Client: The target is a plasmid stabilization protein from Bacteroidota: MKIKPFSTELSDEAEADFDKSYEFYYQDSPKVADTLFIRINLSFENIKQNPKSFPVAHKDVRKYVVKKFPFVIYYRIVDAVIQVAAIFHTSRNSEIWDERI

The starting nanobody is: QVQLVESGGGLVQPGGSLRLSCAASGSSIGNSAMGWYRQAPGKQRELVAHIGLRGTTNYADSVKGRFTISRDNAKNTVYLQMNSLKPEDTAVYYCNEERVIVNIAEGDRIDYETSWGQGTQVTVSS

The two are predicted to dock like this:
């Protein structure tokens, strides 16, 4: 039974964000890096289940705070696609709107 | 009942090559970090190569540039390509899996389950 056929698409920039963060943690602890990977994938699943339930950050872009890690996923909804625009450490400022949105 | 079975070991001359395989059964390795360890007689088991969930690899200094770890999640298998083999590479090689378990009913608590293979002998001798 199909209830919500949303899919997730990461922009090239969001893929690079994730790769850089994963590599950073992997150098010190492969286990922590893999935990971050799992948390981000769980975050994508949570977003797909209720895509409009998370706060709007700018225009049509919403933000999701990743559990247990200091990261925020920025995404928009286009038809049945969750378009991930950025995966940023919480210390980065909100000026992403000039570059990616 | 996860089982890891190594194969591909054997006797090889210095400078030669071997490719080890580790076939997993009982569960998918798609959520597992994988590694190869080795143990020579009278020595402690040591990490040789590691590959994470997103594909980043790490190698012991003694094998960098000669060994390559890779994985094929569709075949549920991890590999170790060993080139330019030296007598000091002689050891029993073990496959290692660290499976990530997400406990959804418990607030998405993440646990880890470790499994080891029985090992395959690699002997580098003239």
């Amino acid at each position: 039974m199909k209830i919500k056929p949303f899919s997730t698409e990461l922009s090239d920039e969001a893929e690079a964000d994730f790769d850089k963060s994963y590599e950073f943690y992997y150098q010190d602890s492969p286990k922590v890096a893999d935990t971050l990977f799992i948390r981000i994938n769980l975050s994508f699943e949570n977003i797909k289940q209720n895509p409009k339930s998370f706060p709007v950050a700018h225009k049509d872009v919403r933000k999701y705070v990743v559990k247990k890690f200091p990261f925020v996923i920025y995404y928009r909804i286009v038809d049945a696609v969750i378009q991930v625009a950025a995966i940023f450490h919480t210390s980065r400022n909100s000026e992403i709107w000039d570059e990616r949105i | 009942q996860v089982q890891l079975v190594e194969s591909g070991g054997g006797l090889v001359q210095p400078g030669g090559s071997l490719r080890l395989s580790c076939a997993a059964s009982g569960s998918s390795i798609g959520n597992s970090a994988m590694g190869w360890y080795r143990q020579a007689p009278g020595k402690q088991r040591e990490l040789v190569a590691h590959i994470g969930l997103r594909g980043t690899t790490n190698y012991a200094d003694s094998v960098k540039g000669r060994f390559t770890i890779s994985r094929d999640n569709a075949k549920n298998t991890v590999y170790l390509q060993m080139n330019s083999l030296k007598p000091e590479d002689t050891a029993v090689y073990y496959c290692n899996e660290e499976r990530v378990i997400v406990n959804i009913a418990e607030g998405d608590r993440i646990d880890y389950e470790t499994s080891w293979g029985q090992g395959t002998q690699v002997t580098v001798s003239s």

Where do they meet?

Consultant: Mostly along target helices. CDR2 covers target Y22, Y26, D34 and F37, while CDR3 reaches K31, T35, I38, R39, L42 and loop residue K67. Numbering is sequential along each chain, not an antibody scheme. All structures and outcomes here are computed, not measured.

Client: Take binder substitutions L53->I, V102->E and D108->E. L53 touches target Y22, D34, F37 and I38, V102 touches L42, and D108 contacts R39 and K67.

Consultant: This mutant is predicted to destabilize the complex greatly relative to the parent sequence, meaning the best design so far. No reliable pose emerges, so contacts cannot explain why.

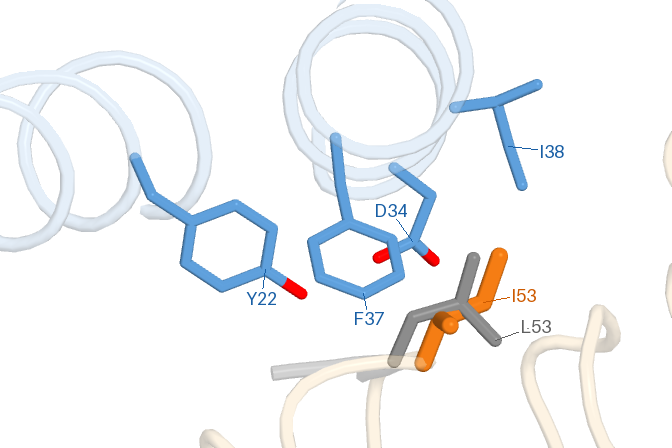
L53->I near target Y22, D34, F37 and I38, with the old side chain gray, the new orange and target residues blue. These views use one predicted model apiece and draw its polar contacts as dashes; the text goes by what most predictions agree on, which may be fewer bonds.

Client: What about N58->E with D108->G? N58 grazes target Y26, and D108 forms a salt bridge with K67.

Consultant: The pair is predicted to destabilize the complex. E58 only brushes target Y26 and P30. G108 keeps the backbone hydrogen bond to R39 but loses the bridge, perhaps without compensation.

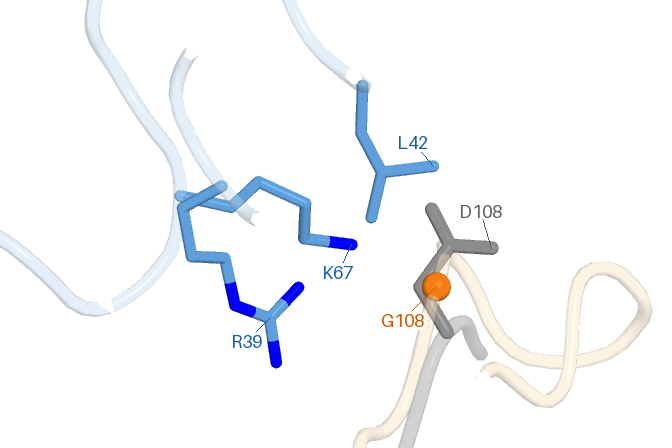
D108->G beside target R39, L42 and K67.

Client: And N58->V, I110->W and Y112->F? N58 skims target Y26, I110 rests on T35 and R39, and Y112 touches K31 and hydrogen-bonds to T35.

Consultant: Severe destabilization is predicted, with no dependable placement. Tryptophan may be too bulky, and phenylalanine lacks tyrosine's hydroxyl, but neither effect is isolated.

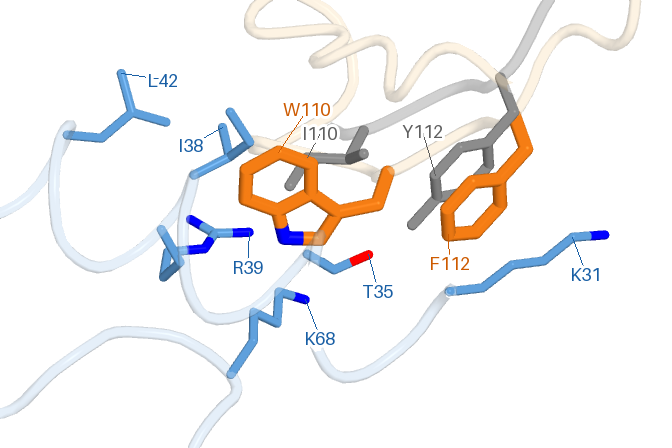
I110->W and Y112->F near target K31, T35, I38 and R39.

Client: Consider G52->S, D108->N and Y112->W. G52 grazes target Y22, Y26 and D34, D108 contacts R39 and K67, and Y112 meets K31 and T35.

Consultant: These are predicted to stabilize the complex and enter the parent sequence. S52 hydrogen-bonds to target Y22, N108 trades the K67 bridge for L42 packing, and W112 adds D34 and I38. Together these gains may outweigh the losses, including binder R54's bridge to target E15.

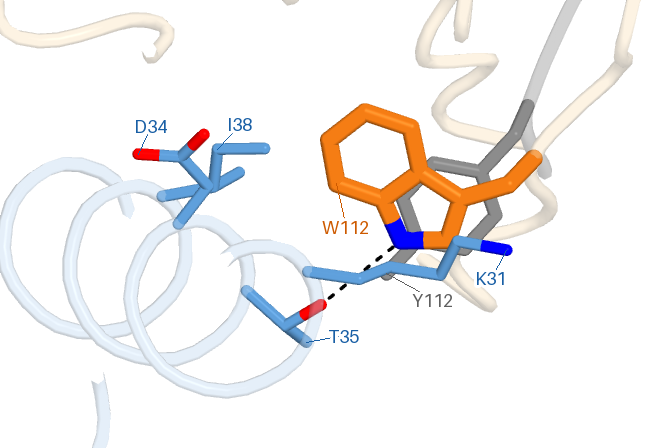
Y112->W among target K31, D34, T35 and I38.

Client: How about L53->K and E98->P? L53 lies against target D34 and I38, and E98 pairs with K31.

Consultant: They are predicted to destabilize the complex sharply, leaving the pose uncertain. Proline cannot keep the salt bridge, and lysine may suit the partly hydrophobic patch poorly.

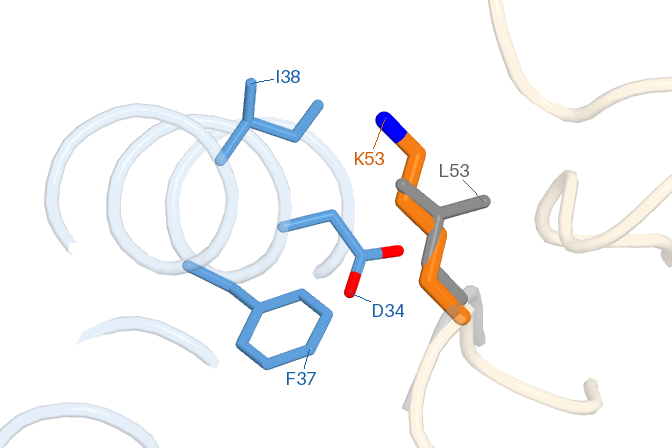
L53->K, laid onto the earlier design's pose, near target D34, F37 and I38.

Client: What of R54->W, T57->F and I110->F? R54 bridges to target D19 and lies against F18, Y22 and F37. T57 brushes Y26, and I110 covers T35, I38 and R39.

Consultant: The prediction is strong destabilization, without a trustworthy pose. Losing arginine's charge or crowding the interface with rings could be responsible.

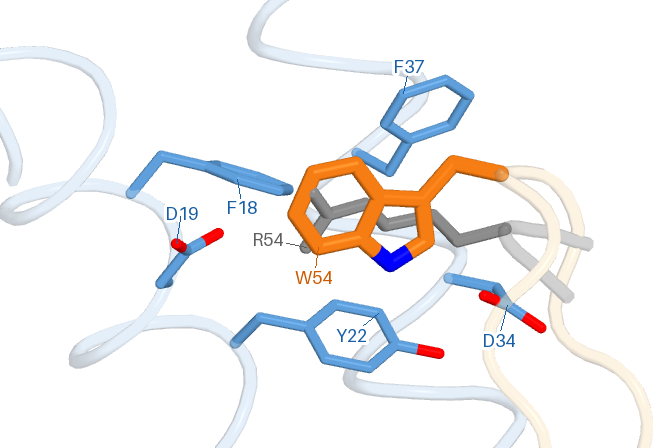
R54->W near target F18, D19, Y22 and F37.

Client: And N108->W with I110->Q? N108 touches target R39 and L42, and I110 touches T35, I38 and R39.

Consultant: This mutant is predicted to destabilize the complex greatly. W108 adds packing against target K67 and Q110 hydrogen-bonds to T35 and R39, but binder L53, G107 and W112 lose hydrogen bonds. The polar contacts may not repay those losses and isoleucine's packing.

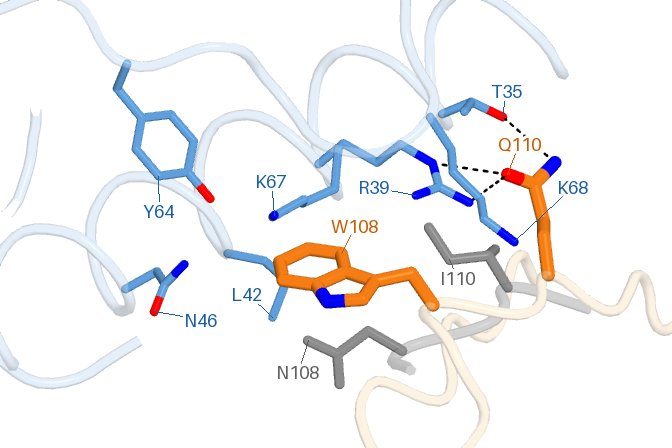
N108->W and I110->Q beside target T35, R39, L42 and K67.

Client: What about T56->L and N58->S? Both old residues rest against target Y26.

Consultant: They are predicted to stabilize the complex, and both carry forward. L56 spans target Y22, E23 and Y26, and both new residues hydrogen-bond with Y26, leucine through a backbone bond. Fuller coverage of the tyrosines probably helps.

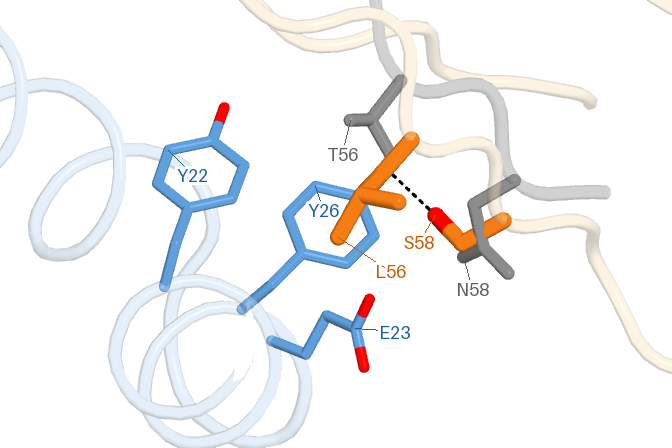
T56->L and N58->S with target Y22, E23 and Y26.

Client: And L53->I alone? L53 contacts target D34, F37 and I38.

Consultant: Stabilization is predicted, so I53 joins the parent sequence. It keeps target D34 and F37 but drops I38, so contacts don't explain the gain. The first mutant's trouble therefore probably involves its glutamates, although the background differs.

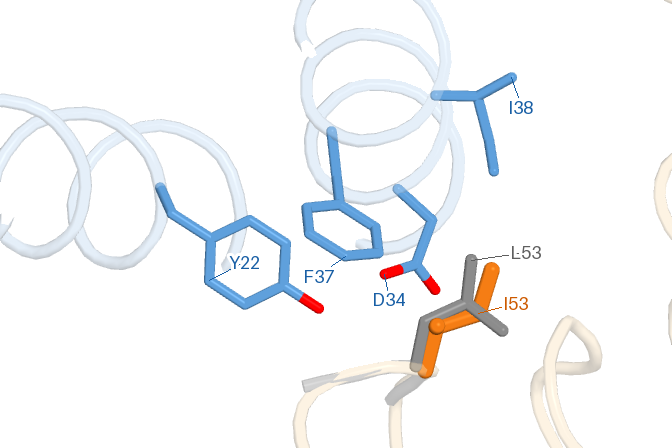
L53->I beside target Y22, D34, F37 and I38.

Client: Consider N31->D, L56->T and V100->P. Binder N31 grazes target I38, L56 spans Y22, E23 and Y26, and V100 rests on I38.

Consultant: The combination is predicted to destabilize the complex. Binder D31 makes no lasting contact, P100 retains target I38, and T56 keeps only Y26. That smaller footprint may contribute.

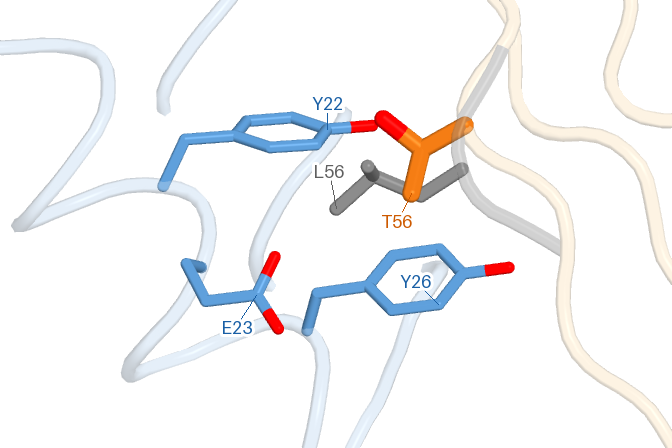
L56->T near target Y22, E23 and Y26.

Client: What does L56->T do by itself, starting from those same contacts?

Consultant: It too is predicted to destabilize the complex. T56 reaches only target Y26, binder H50 and S52 stop packing there, and R54 loses its backbone bond to target Y22. Leucine's longer nonpolar side chain seems to support its neighbours as well.

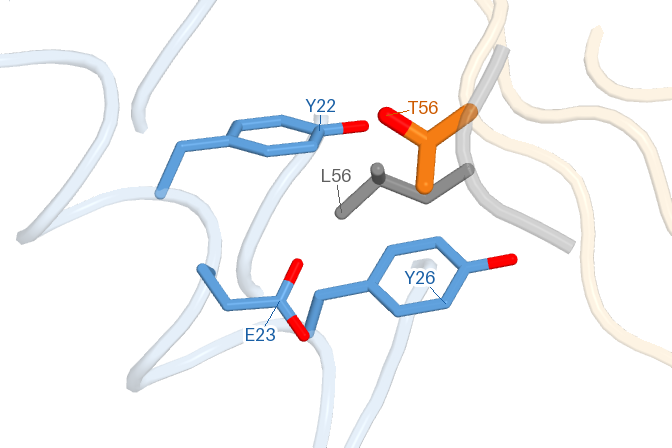
L56->T against target Y22, E23 and Y26.

Client: And V102->I? The valine touches target L42.

Consultant: Predicted stability is essentially unchanged, so V102 stays. Isoleucine also reaches target I38, apparently to little benefit.

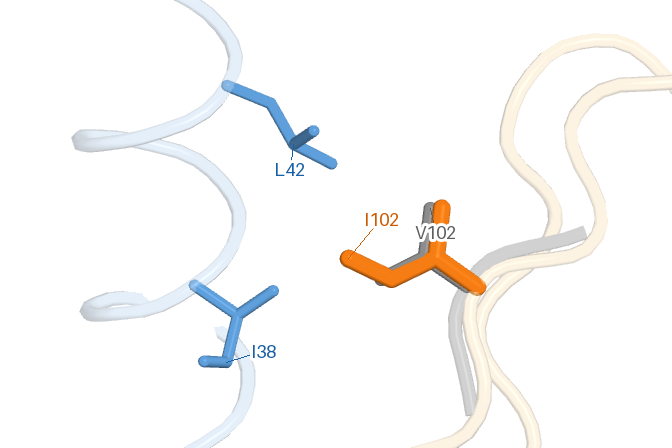
V102->I beside target I38 and L42.

Client: How about V100->Y and I110->E? Both old residues touch target I38, and I110 also meets T35 and R39.

Consultant: Together they are predicted to destabilize the complex. Y100 adds target T35, while E110 exchanges its packing for an R39 salt bridge. Binder H50 and S58 lose bonds to target Y26, suggesting a disturbance that spreads to CDR2.

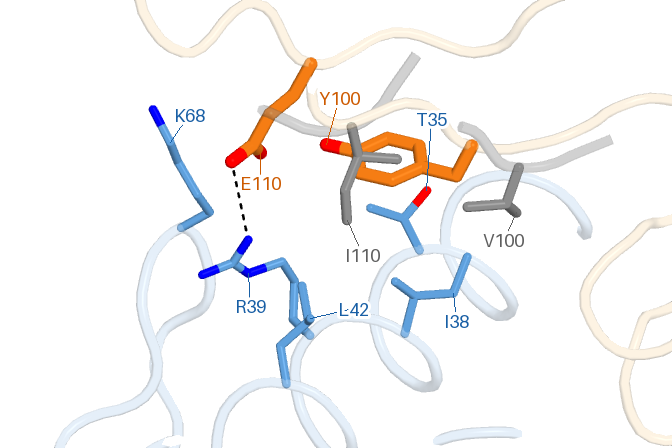
I110->E and V100->Y near target T35, I38 and R39.

Client: What about V102->I with D111->T? V102 meets target L42, and D111 has no consistent target partner.

Consultant: The complex is predicted to be about as stable, and neither is kept. I102 again adds target I38, while T111 stays unengaged, which may explain its indifference.

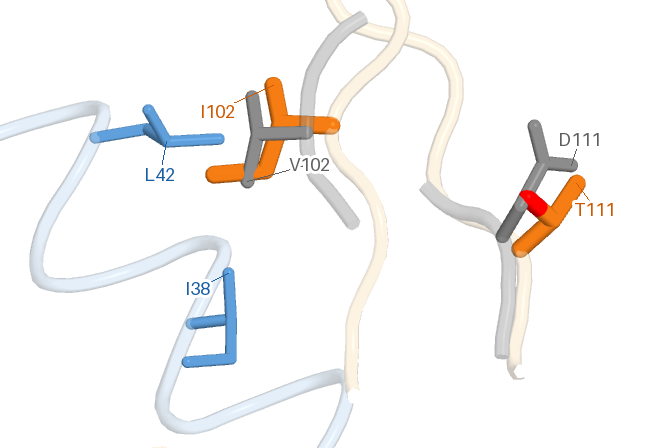
V102->I and D111->T with target I38 and L42.

Client: And V100->G with I110->L? V100 touches target I38, and I110 covers T35, I38 and R39.

Consultant: No appreciable change is predicted, and the parent sequence stands. G100 scarcely reaches target I38, and L110 keeps T35 and I38. Binder I53 and W112 pick up I38, possibly compensating.

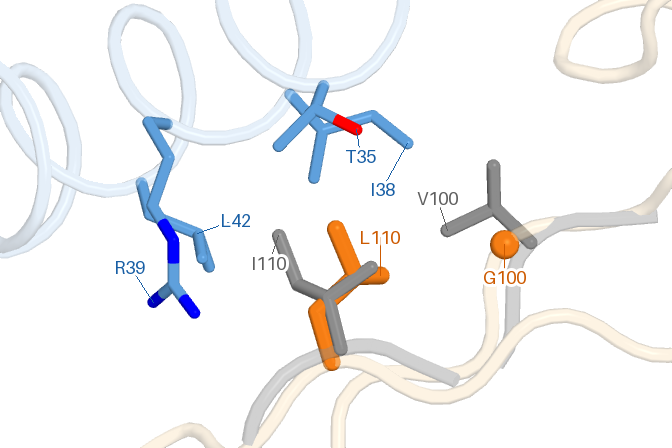
I110->L and V100->G near target T35, I38, R39 and L42.

Client: What of S52->V and V102->W? S52 hydrogen-bonds to target Y22 and touches Y26, and V102 meets L42.

Consultant: These are predicted to destabilize the complex severely, and no credible pose results. Valine removes a hydroxyl and tryptophan adds considerable bulk, so either could matter.

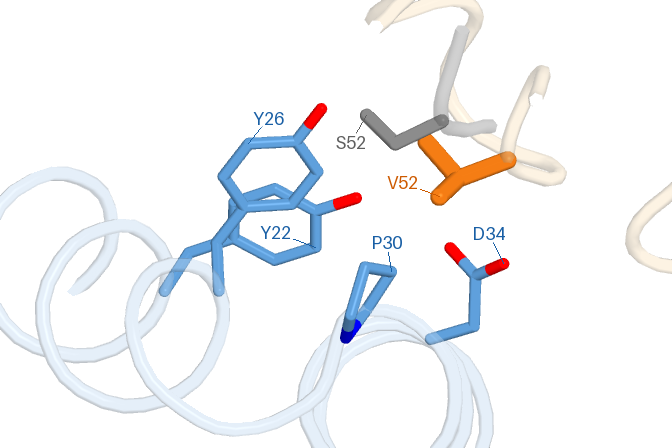
S52->V among target Y22, Y26, P30 and D34.

Client: Which design comes out best?

Consultant: The one carrying G52->S, L53->I, T56->L, N58->S, D108->N and Y112->W. These are predicted to stabilize the complex greatly over the start, with a confidently modelled interface.

Its sequence is: QVQLVESGGGLVQPGGSLRLSCAASGSSIGNSAMGWYRQAPGKQRELVAHISIRGLTSYADSVKGRFTISRDNAKNTVYLQMNSLKPEDTAVYYCNEERVIVNIAEGNRIDWETSWGQGTQVTVSS

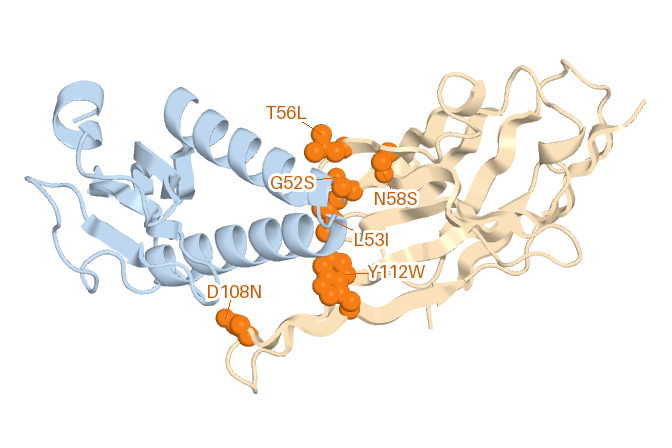
The final complex, with the target pale blue, the binder pale orange and side chains differing from the start as orange spheres.

Client: So what does this target want from a binder?

Consultant: The predictions favor a CDR2 that surrounds target Y22 and Y26, using H50, small hydroxyl side chains at 52 and 58, and leucine at 56. Binder I53 meets target D34 and F37, while R54 combines packing against aromatic rings with a salt bridge to D19. Only the benefits of I53 and L56 are isolated by single substitutions.

In CDR3 they favor aliphatic side chains at 102 and 110, along target I38 and L42, with N108 beside R39, and E98 and a broad W112 ring at K31. Glycine at 100 and threonine at 111 appear tolerated in the combinations shown.

They disfavor threonine at 56. Less certainly, because the substitutions come in groups, they argue against aromatic or polar residues at 110, glutamate or tryptophan at 102, valine at 52, lysine at 53, and giving up the charges of R54 or E98.